A phenylalanine, set on a helix among polar and acidic neighbours, was the most distinctive residue of the site on this Enterobacteriaceae integrase. The binder was an antibody Fv. Every structure and binding effect described here was computed, not measured.

Target sequence, possibly a single domain: MNAFPTRHEIASIINRLKTGAVDRTYAAQWAFSIIDADDIRVTDQVAWKVIQSLGAVDLPSSDRDYLYGIDDLNDWLRLLES

Starting Fv: VH: QVQLQESGPGLVKPSETLSLTCTVSGFSLGGYFWHWVRQAPGKGLEWLGVIDQEGNTVYNTPFTSRLTISVDTSKNQFSLKLSSVTAADTAVYYCARADSFTLGHWGQGTLVTVSS VL: EIVLTQSPDFQSVTPKEKVTITCRASQSVRSKVHWYQQKPDQSPKLLIKHASTLHSGIPSRFSGSGSGTDFTLTINSLEAEDAATYYCQQVKSLPFTFGQGTKLEIK

Backbone model:
């Protein structure tokens, strides 16, 4: 029913994560619902790459608090602007 | 169709480095997570590590000092190096592709025996 | 580290039976559990993702349920080709871990 999310929609989630308006669990679950949708058609490969990474944003790491940090979020935003 | 194929020496001497390559056909490496998993003979599955689409790696705790996972996008390959091996590292090694850590595509596996 | 404990370790079953395999996590993993099937001398195959979502191409006789610490894989009307070892995996927290496996054999 719904189409693949726009780059603007993805960037909005990332920016809200950066400001703390949503937490990592929310952002990861949002991305995963797209990754795991049976009827989703990937129409933007850059957006797809960012969504895949965002799906793991709540994943902690043994050598740091989380696998992804603020620098990664900023890199994703830059990819979406291309 | 997506295919993953492990390759490398089947026999490695103790204290040396185990080196494997996973060749991916049917897909580009970008946009996915790439895992190594192993299985000692008669035993269960053991997760070794992952490389993401930006080249970041995460390794299982016992392997952090010995394991290197890397990617070569120009050859559509990713690889594993495990240093200072012992007989305990004898296993079938699998490479796998994941969408956000769901391992939907696996290679056939390759047995590596560590023996003098 | 989150330990996954499967039950039973081994079960001999008759075709057409309903089979239930459990996976218990040492702490909550919410719904971040996947199930894999591994037949002898084959690589693992994804069956169920995120506790209850059937992977594409997997027969509907397979189903999964659970949340938190207790998870169940169910095979309704077992077929001979289902003889395999089944593994649960948690992906909530690093390191990712597998259960020890449940081997099903057909009588």
């Amino acid at each position: 029913m719904n189409a693949f999310p726009t780059r603007h929609e993805i960037a909005s989630i990332i920016n809200r994560l950066k400001t703390g308006a949503v937490d990592r669990t929310y952002a990861a679950q949002w991305a995963f619902s797209i990754i795991d949708a049976d009827d989703i058609r990937v129409t933007d490969q850059v957006a797809w790459k960012v969504i895949q990474s965002l799906g793991a944003v709540d994943l902690p790491s043994s050598d740091r608090d989380y696998l992804y940090g603020i620098d990664d979020l900023n890199d994703w935003l830059r990819l979406l602007e291309s | 169709q997506v295919q993953l194929q492990e390759s490398g020496p089947g026999l490695v001497k103790p204290s040396e480095t185990l080196s494997l390559t996973c060749t991916v056909s049917g897909f580009s490496l970008g946009g996915y997570f790439w895992h190594w998993v192993r299985q000692a003979p008669g035993k269960g599955l053991e997760w070794l590590g992952v490389i993401d689409q930006e080249g970041n790696t995460v390794y299982n705790t016992p392997f952090t000092s010995r394991l290197t996972i890397s990617v070569d996008t120009s050859k559509n390959q990713f690889s594993l190096k495990l240093s200072s091996v012992t007989a305990a590292d004898t296993a079938v090694y699998y490479c796998a592709r994941a969408d956000s850590f769901t391992l939907g595509h696996w290679g056939q596996g390759t047995l590596v025996t560590v023996s003098s | 580290e989150i330990v996954l404990t499967q039950s039973p370790d081994f079960q001999s079953v008759t075709p057409k039976e309903k089979v239930t395999i459990t996976c218990r996590a040492s702490q909550s993993v919410r719904s971040k559990v996947h199930w894999y099937q591994q037949k002898p001398d084959q690589s693992p195959k994804l069956l169920i993702k995120h506790a209850s979502t059937l992977h594409s191409g997997i027969p509907s006789r397979f189903s999964g349920s659970g949340s938190g610490t207790d998870f169940t894989l169910t095979i309704n009307s077992l077929e001979a080709e289902d003889a395999a070892t089944y593994y649960c995996q948690q992906v909530k927290s690093l390191p990712f871990t597998f259960g020890q496996g449940t081997k099903l054999e057909i009588k």

Numbering is sequential along each chain, and binder residues are marked heavy or light.

## Candidate 1

Light K32Y replaced a CDR-L1 lysine with an aromatic residue. The starting design had no reliable pose, so none of its residues had known partners. The mutation was predicted to weaken binding. The pose remained uncertain, leaving no contacts to explain the result, and the starting design stayed the current lead.

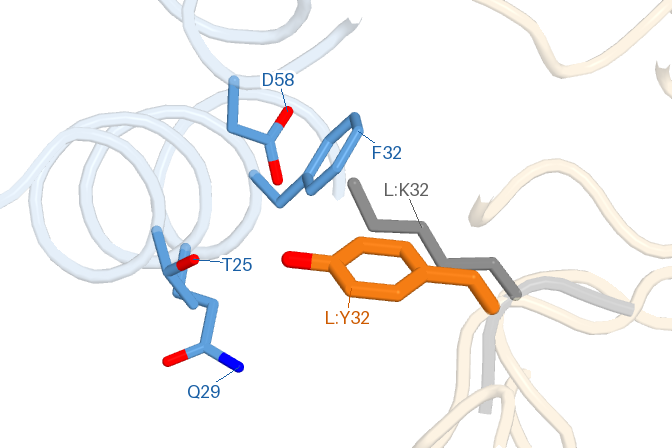
Light K32Y near target T25, Q29, F32 and D58, with the old side chain in gray, the new one in orange and target residues in blue. Each close-up shows one of several predicted models, with close polar atoms joined by dashes; the description keeps to bonds found in a majority of the models.

## Candidate 2

Heavy S100G + light R30K + light K32E + light F96Y removed a CDR-H3 side chain, swapped one basic residue and reversed a charge in CDR-L1, and added a hydroxyl in CDR-L3. This candidate was predicted to bind more weakly. It could not be placed reliably either, and was dropped.

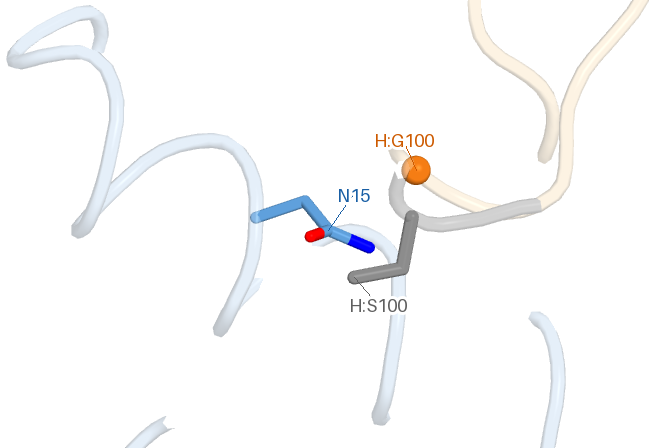
Heavy S100G near target N15, with the old binder laid onto the new pose.

## Candidate 3

Heavy E54Y + light K49Q + light S93Q + light L94M removed charges from CDR-H2 and the light framework and lengthened two CDR-L3 side chains. The set was predicted to diminish binding and was not kept. No dependable pose emerged to suggest why.

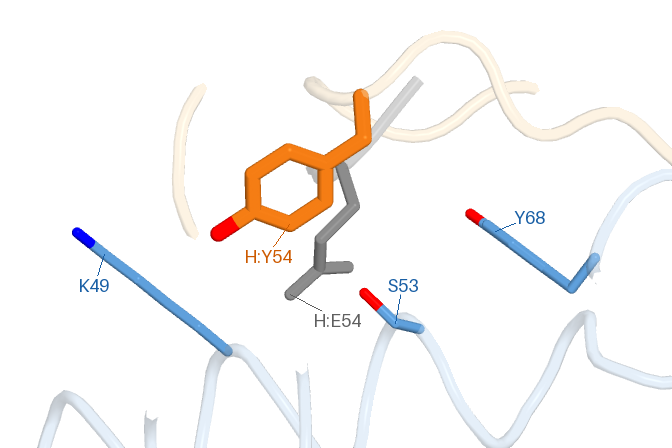
Heavy E54Y near target K49, S53 and Y68, with the old binder laid onto the new pose.

## Candidate 4

Heavy F33M + heavy Q53P + heavy N56S + light R30S took a ring out of CDR-H1, put proline and serine into CDR-H2, and removed a CDR-L1 charge. Together they were predicted to be damaging. The interface was again unresolved, and the starting design remained the current lead.

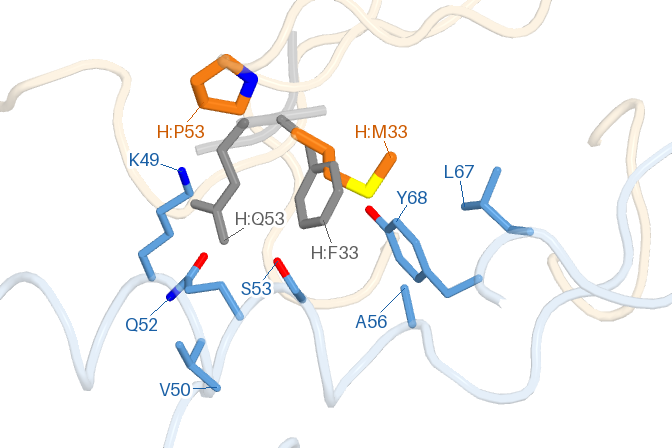
Heavy F33M + heavy Q53P near target K49, Q52, S53 and Y68.

## Candidate 5

Heavy V58H + heavy F101R exchanged hydrophobic residues with unknown partners for a histidine in CDR-H2 and an arginine in CDR-H3. The pair was predicted to strengthen binding greatly and became the current lead.

A well-defined pose appeared. Heavy R101 formed a salt bridge with target D58, hydrogen-bonded to the backbone of target G55, and lay against target F32 and L59. Heavy H58 rested on target S61 and S62, with a hydrogen bond to the latter's backbone. Arginine plausibly suited its spot because its long stem could cover hydrophobic surface while its charged tip met the acid, although neither mutation was tested alone.

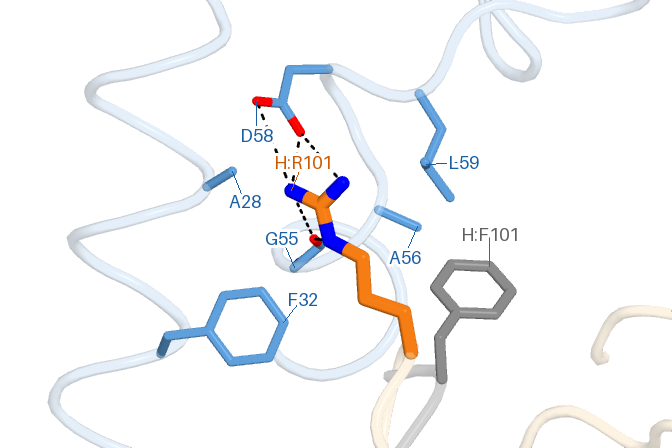
Heavy F101R among target F32, G55, D58 and L59.

## Candidate 6

Light K32Y was made on the new lead, in which the lysine only grazed target Q29 and F32. It was predicted to boost binding substantially and was carried forward.

The tyrosine packed against target F32 and D58 and hydrogen-bonded to the aspartate. Light K49 gained a salt bridge with target D38 and a hydrogen bond to the backbone of target D36, while packing was lost between heavy F33 and target S53 and between heavy R101 and target F32. A ring tipped with a hydroxyl seemed well matched to adjacent aromatic and acidic partners. Since the same mutation had been unfavorable in candidate 1, its value probably depended on the pose established by the heavy-chain changes.

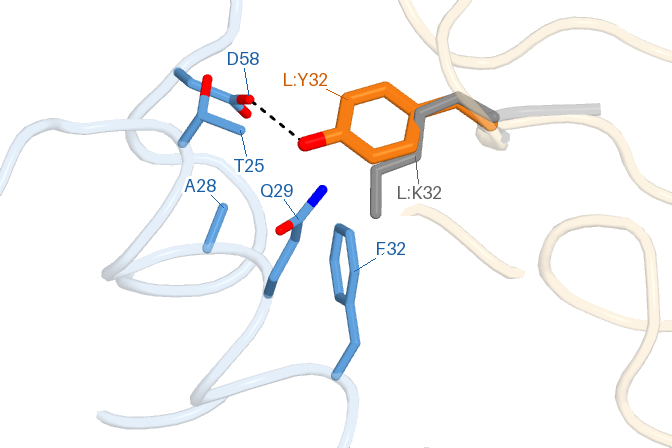
Light K32Y beside target Q29, F32 and D58.

## Candidate 7

Light K92Y changed a CDR-L3 lysine that lay at the fringe of target L59 and P60. It was predicted to be tolerated, with no clear gain, and was not kept. Heavy R101 regained its packing against target F32, but the tyrosine stayed as peripheral as the lysine, probably too remote for its chemistry to matter.

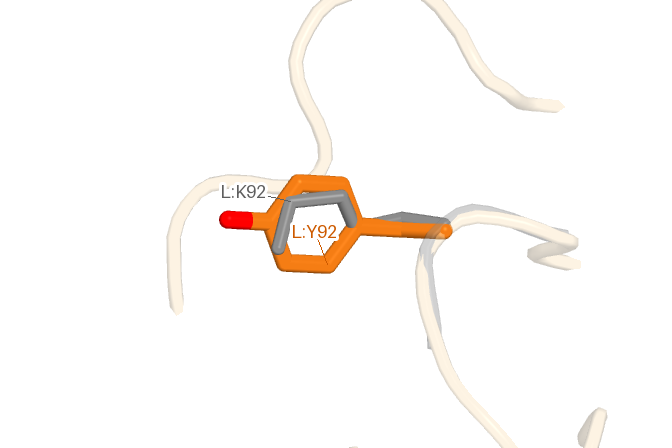
Light K92Y, with no target residue close enough to be drawn.

## Candidate 8

Heavy Y32F removed the hydroxyl from a CDR-H1 tyrosine that hydrogen-bonded to target W48 and packed against target W48 and Q52. Predicted binding was essentially unchanged, and the current lead stood. The ring kept target Q52 but lost target W48, and heavy F33 drew away from target A56. Those lost contacts apparently contributed little.

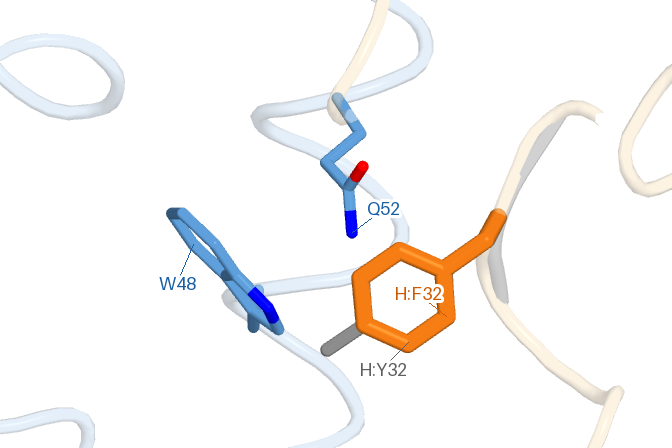
Heavy Y32F beside target W48 and Q52.

## Candidate 9

Heavy F27L + heavy R101M altered a CDR-H1 phenylalanine that brushed target Q45 and the arginine that engaged target G55, D58 and L59. The candidate was predicted to bind far more weakly and was discarded. It no longer had a reliable pose. Methionine offers length but cannot form a salt bridge, so losing the arginine was the likelier cause, though the mutations were not separated.

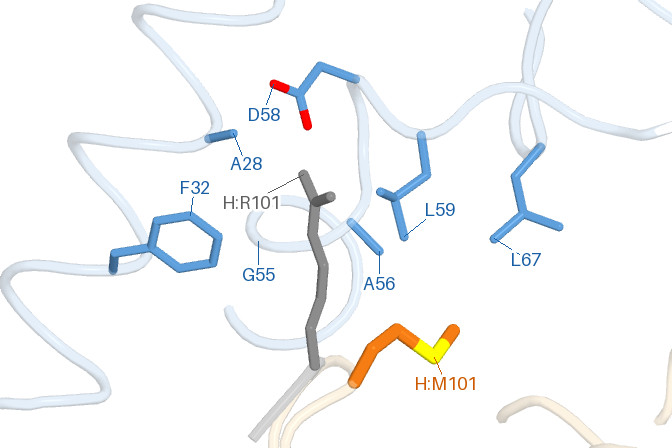
Heavy R101M among target F32, G55, D58 and L59.

## Candidate 10

Heavy D52S shortened a CDR-H2 aspartate that packed against and hydrogen-bonded to target Y68. This single mutation was predicted to weaken binding, so the aspartate stayed. Serine scarcely reached the tyrosine. Heavy E54 picked up packing against target Y68 and hydrogen bonds to target S53 and Y68, but these apparently did not make up for the original interaction.

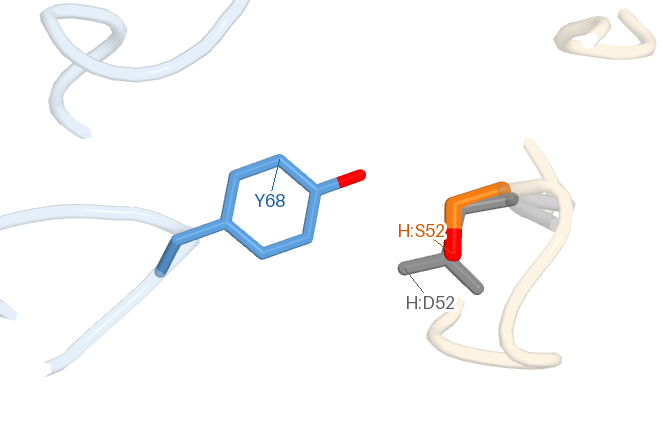
Heavy D52S beside target Y68.

## Candidate 11

Light S93T added a methyl group to a CDR-L3 serine in marginal contact with target L59 and P60. The change was predicted to be neutral and was not adopted. Threonine did settle against target P60, but presumably buried too little extra surface to count.

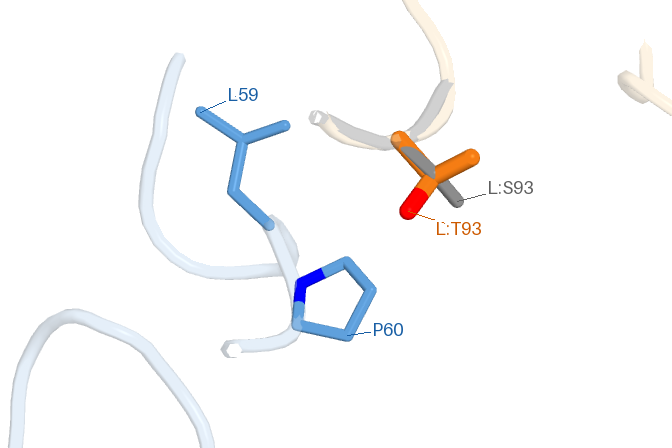
Light S93T beside target L59 and P60.

## Candidate 12

Heavy G31I + heavy H58P + heavy S100L + light V91Y changed four loops. Heavy G31 had hydrogen-bonded through its backbone to target Q52, heavy H58 had leaned on target L67, and light V91 had skimmed target L59. Heavy S100 had nestled against target Q52 and G55, hydrogen-bonding to their backbones and that of target A56. The combination was predicted to diminish binding and was dropped.

Heavy L100 packed among target A31, F32, I35, I51 and Q52 and kept its own backbone bond to target Q52, but lost the bonds to the target backbone. Light Y91 reached target F32, heavy I31 and P58 made only glancing contacts, and light K49 lost its salt bridge with target D38. The added packing may not have repaid the lost polar interactions, but no single mutation could be blamed.

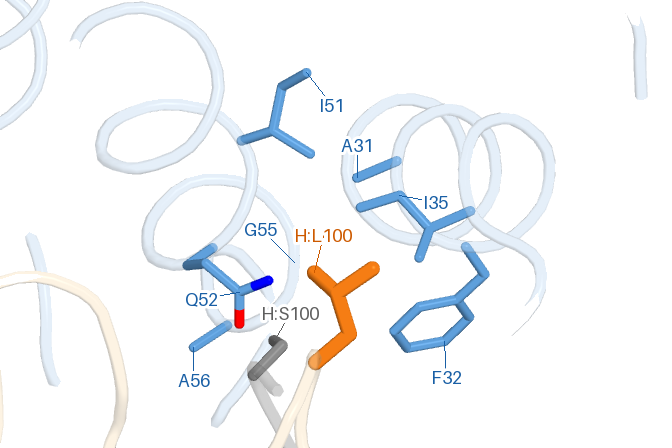
Heavy S100L among target A31, F32, I35, I51 and Q52.

## Candidate 13

Heavy G31D + heavy T102I + light S31N + light F96Y also changed four loops. Heavy G31 had its backbone bond to target Q52, heavy T102 just reached target D36, light S31 had no consistent partner, and light F96 lay against target L59. The set was predicted to be advantageous and became the current lead.

Heavy D31 kept the backbone bond and added packing against target Q45, while light N31 hydrogen-bonded to target Q29. Heavy I102 remained peripheral, and light Y96 stayed on target L59. Elsewhere, heavy G30, D99 and R101 gained contacts with target K49, W48 and F32, respectively, while heavy S100 lost target G55 and heavy F33 lost target A56. Longer polar side chains at the rim may have helped, but the credit belonged to the set as a whole.

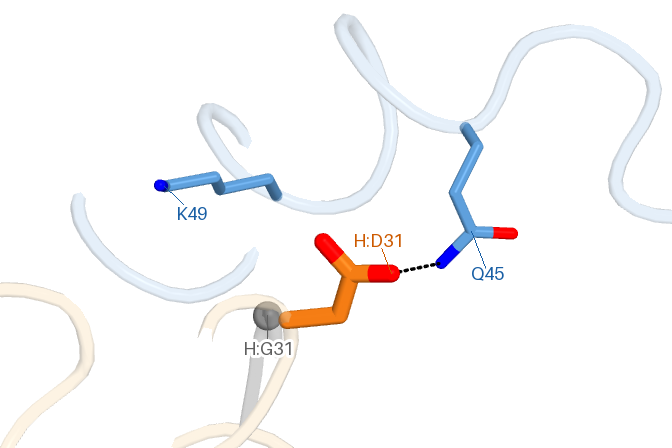
Heavy G31D beside target Q45 and K49.

## Candidate 14

Heavy G30W + light Y32H + light H50Y + light K92W introduced or exchanged aromatic rings. Light Y32 and H50 had both packed against target F32, hydrogen-bonding to target D58 and D36, respectively. Heavy G30 had a backbone bond to target K49, and light K92 was peripheral. This candidate was predicted to bind much more weakly and was rejected.

Light H32 hardly reached target D58, and light Y50 kept target F32 but lost target D36. Neither tryptophan added packing. Despite some new polar contacts elsewhere, disruption around target F32, D36 and D58 seemed the likeliest cause.

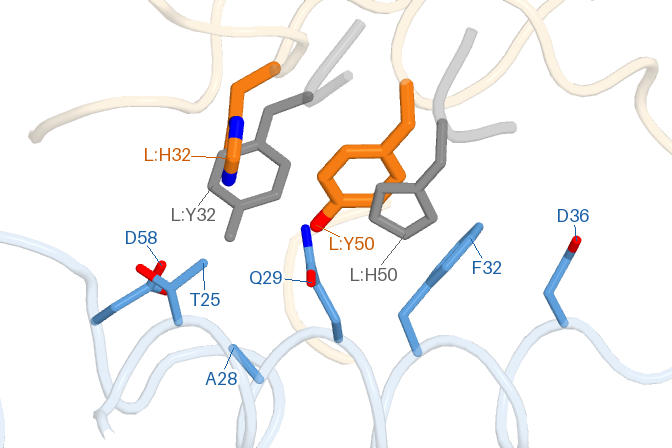
Light Y32H + light H50Y near target F32, D36 and D58.

## Candidate 15

Heavy R101L + light R30K replaced two arginines. The first had engaged target F32, G55, D58 and L59, and the second had rested on target T25. The pair was predicted to be severely damaging, and the current lead stood. The pose became unreliable, as in candidate 9. Since light R30K preserved its charge, the result suggested that a purely hydrophobic residue could not stand in for heavy R101.

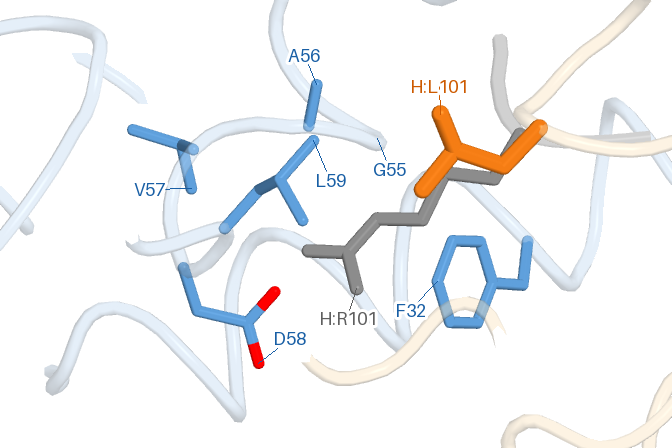
Heavy R101L near target F32, G55, D58 and L59, with the variant laid onto the earlier design's pose.

## Candidate 16

Heavy G30S + heavy D31G + heavy R101Q + light R30S changed the same arginines, along with CDR-H1 residues that contacted target Q45, K49 and Q52. These mutations were predicted to weaken binding sharply and were not kept.

Heavy Q101 only brushed target L59, heavy G31 made faint contacts, and neither serine had a steady partner. Heavy Y32 also lost target W48, and heavy E54 lost its salt bridge with target K49. Neutral glutamine apparently could not replace arginine opposite target D58, though the other mutations may have contributed.

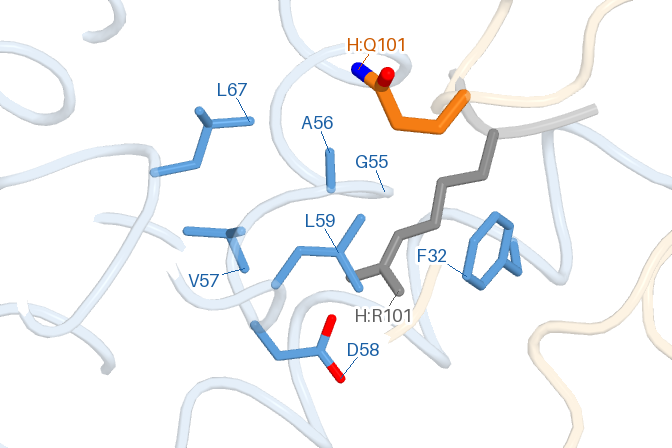
Heavy R101Q near target F32, G55, D58 and L59.

## The resulting design

Candidate 13 was the best overall and was predicted to bind far more tightly than the start. It carried heavy G31D + V58H + F101R + T102I and light S31N + K32Y + F96Y.

Final sequence: VH: QVQLQESGPGLVKPSETLSLTCTVSGFSLGDYFWHWVRQAPGKGLEWLGVIDQEGNTHYNTPFTSRLTISVDTSKNQFSLKLSSVTAADTAVYYCARADSRILGHWGQGTLVTVSS VL: EIVLTQSPDFQSVTPKEKVTITCRASQSVRNYVHWYQQKPDQSPKLLIKHASTLHSGIPSRFSGSGSGTDFTLTINSLEAEDAATYYCQQVKSLPYTFGQGTKLEIK

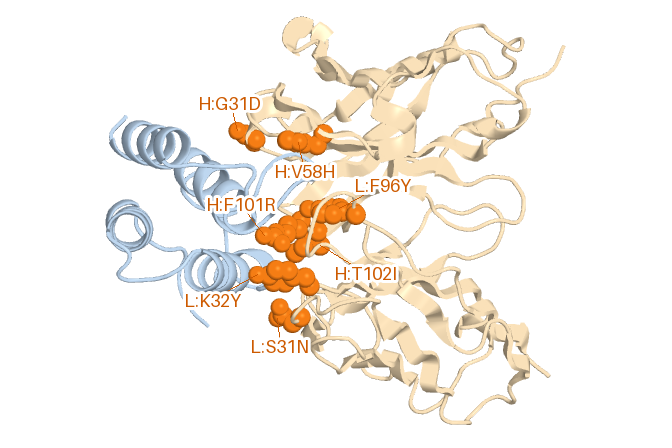
The whole final complex, with the target in pale blue, the binder in pale orange and side chains that differ from the start as orange spheres.

## What the predictions favored

The predictions favored side chains that combined packing with polar bonding around target F32, D58 and L59: arginine at heavy 101 and, once the pose was established, tyrosine at light 32. Aspartate at heavy 52 was preferred to serine opposite target Y68. Less directly, they supported a small hydrogen-bonding residue at heavy 100, histidine at light 50 and lysine at light 49 facing target D36 and D38, and polar residues at position 31 of both chains.

The hydroxyl of heavy Y32 was dispensable, and single changes at light 92 and 93 made little difference. Changes to avoid, judged mostly from combined mutations, were removing the charge at heavy 101, shortening heavy 52 or light 32, and trading hydrogen bonds for hydrophobic bulk.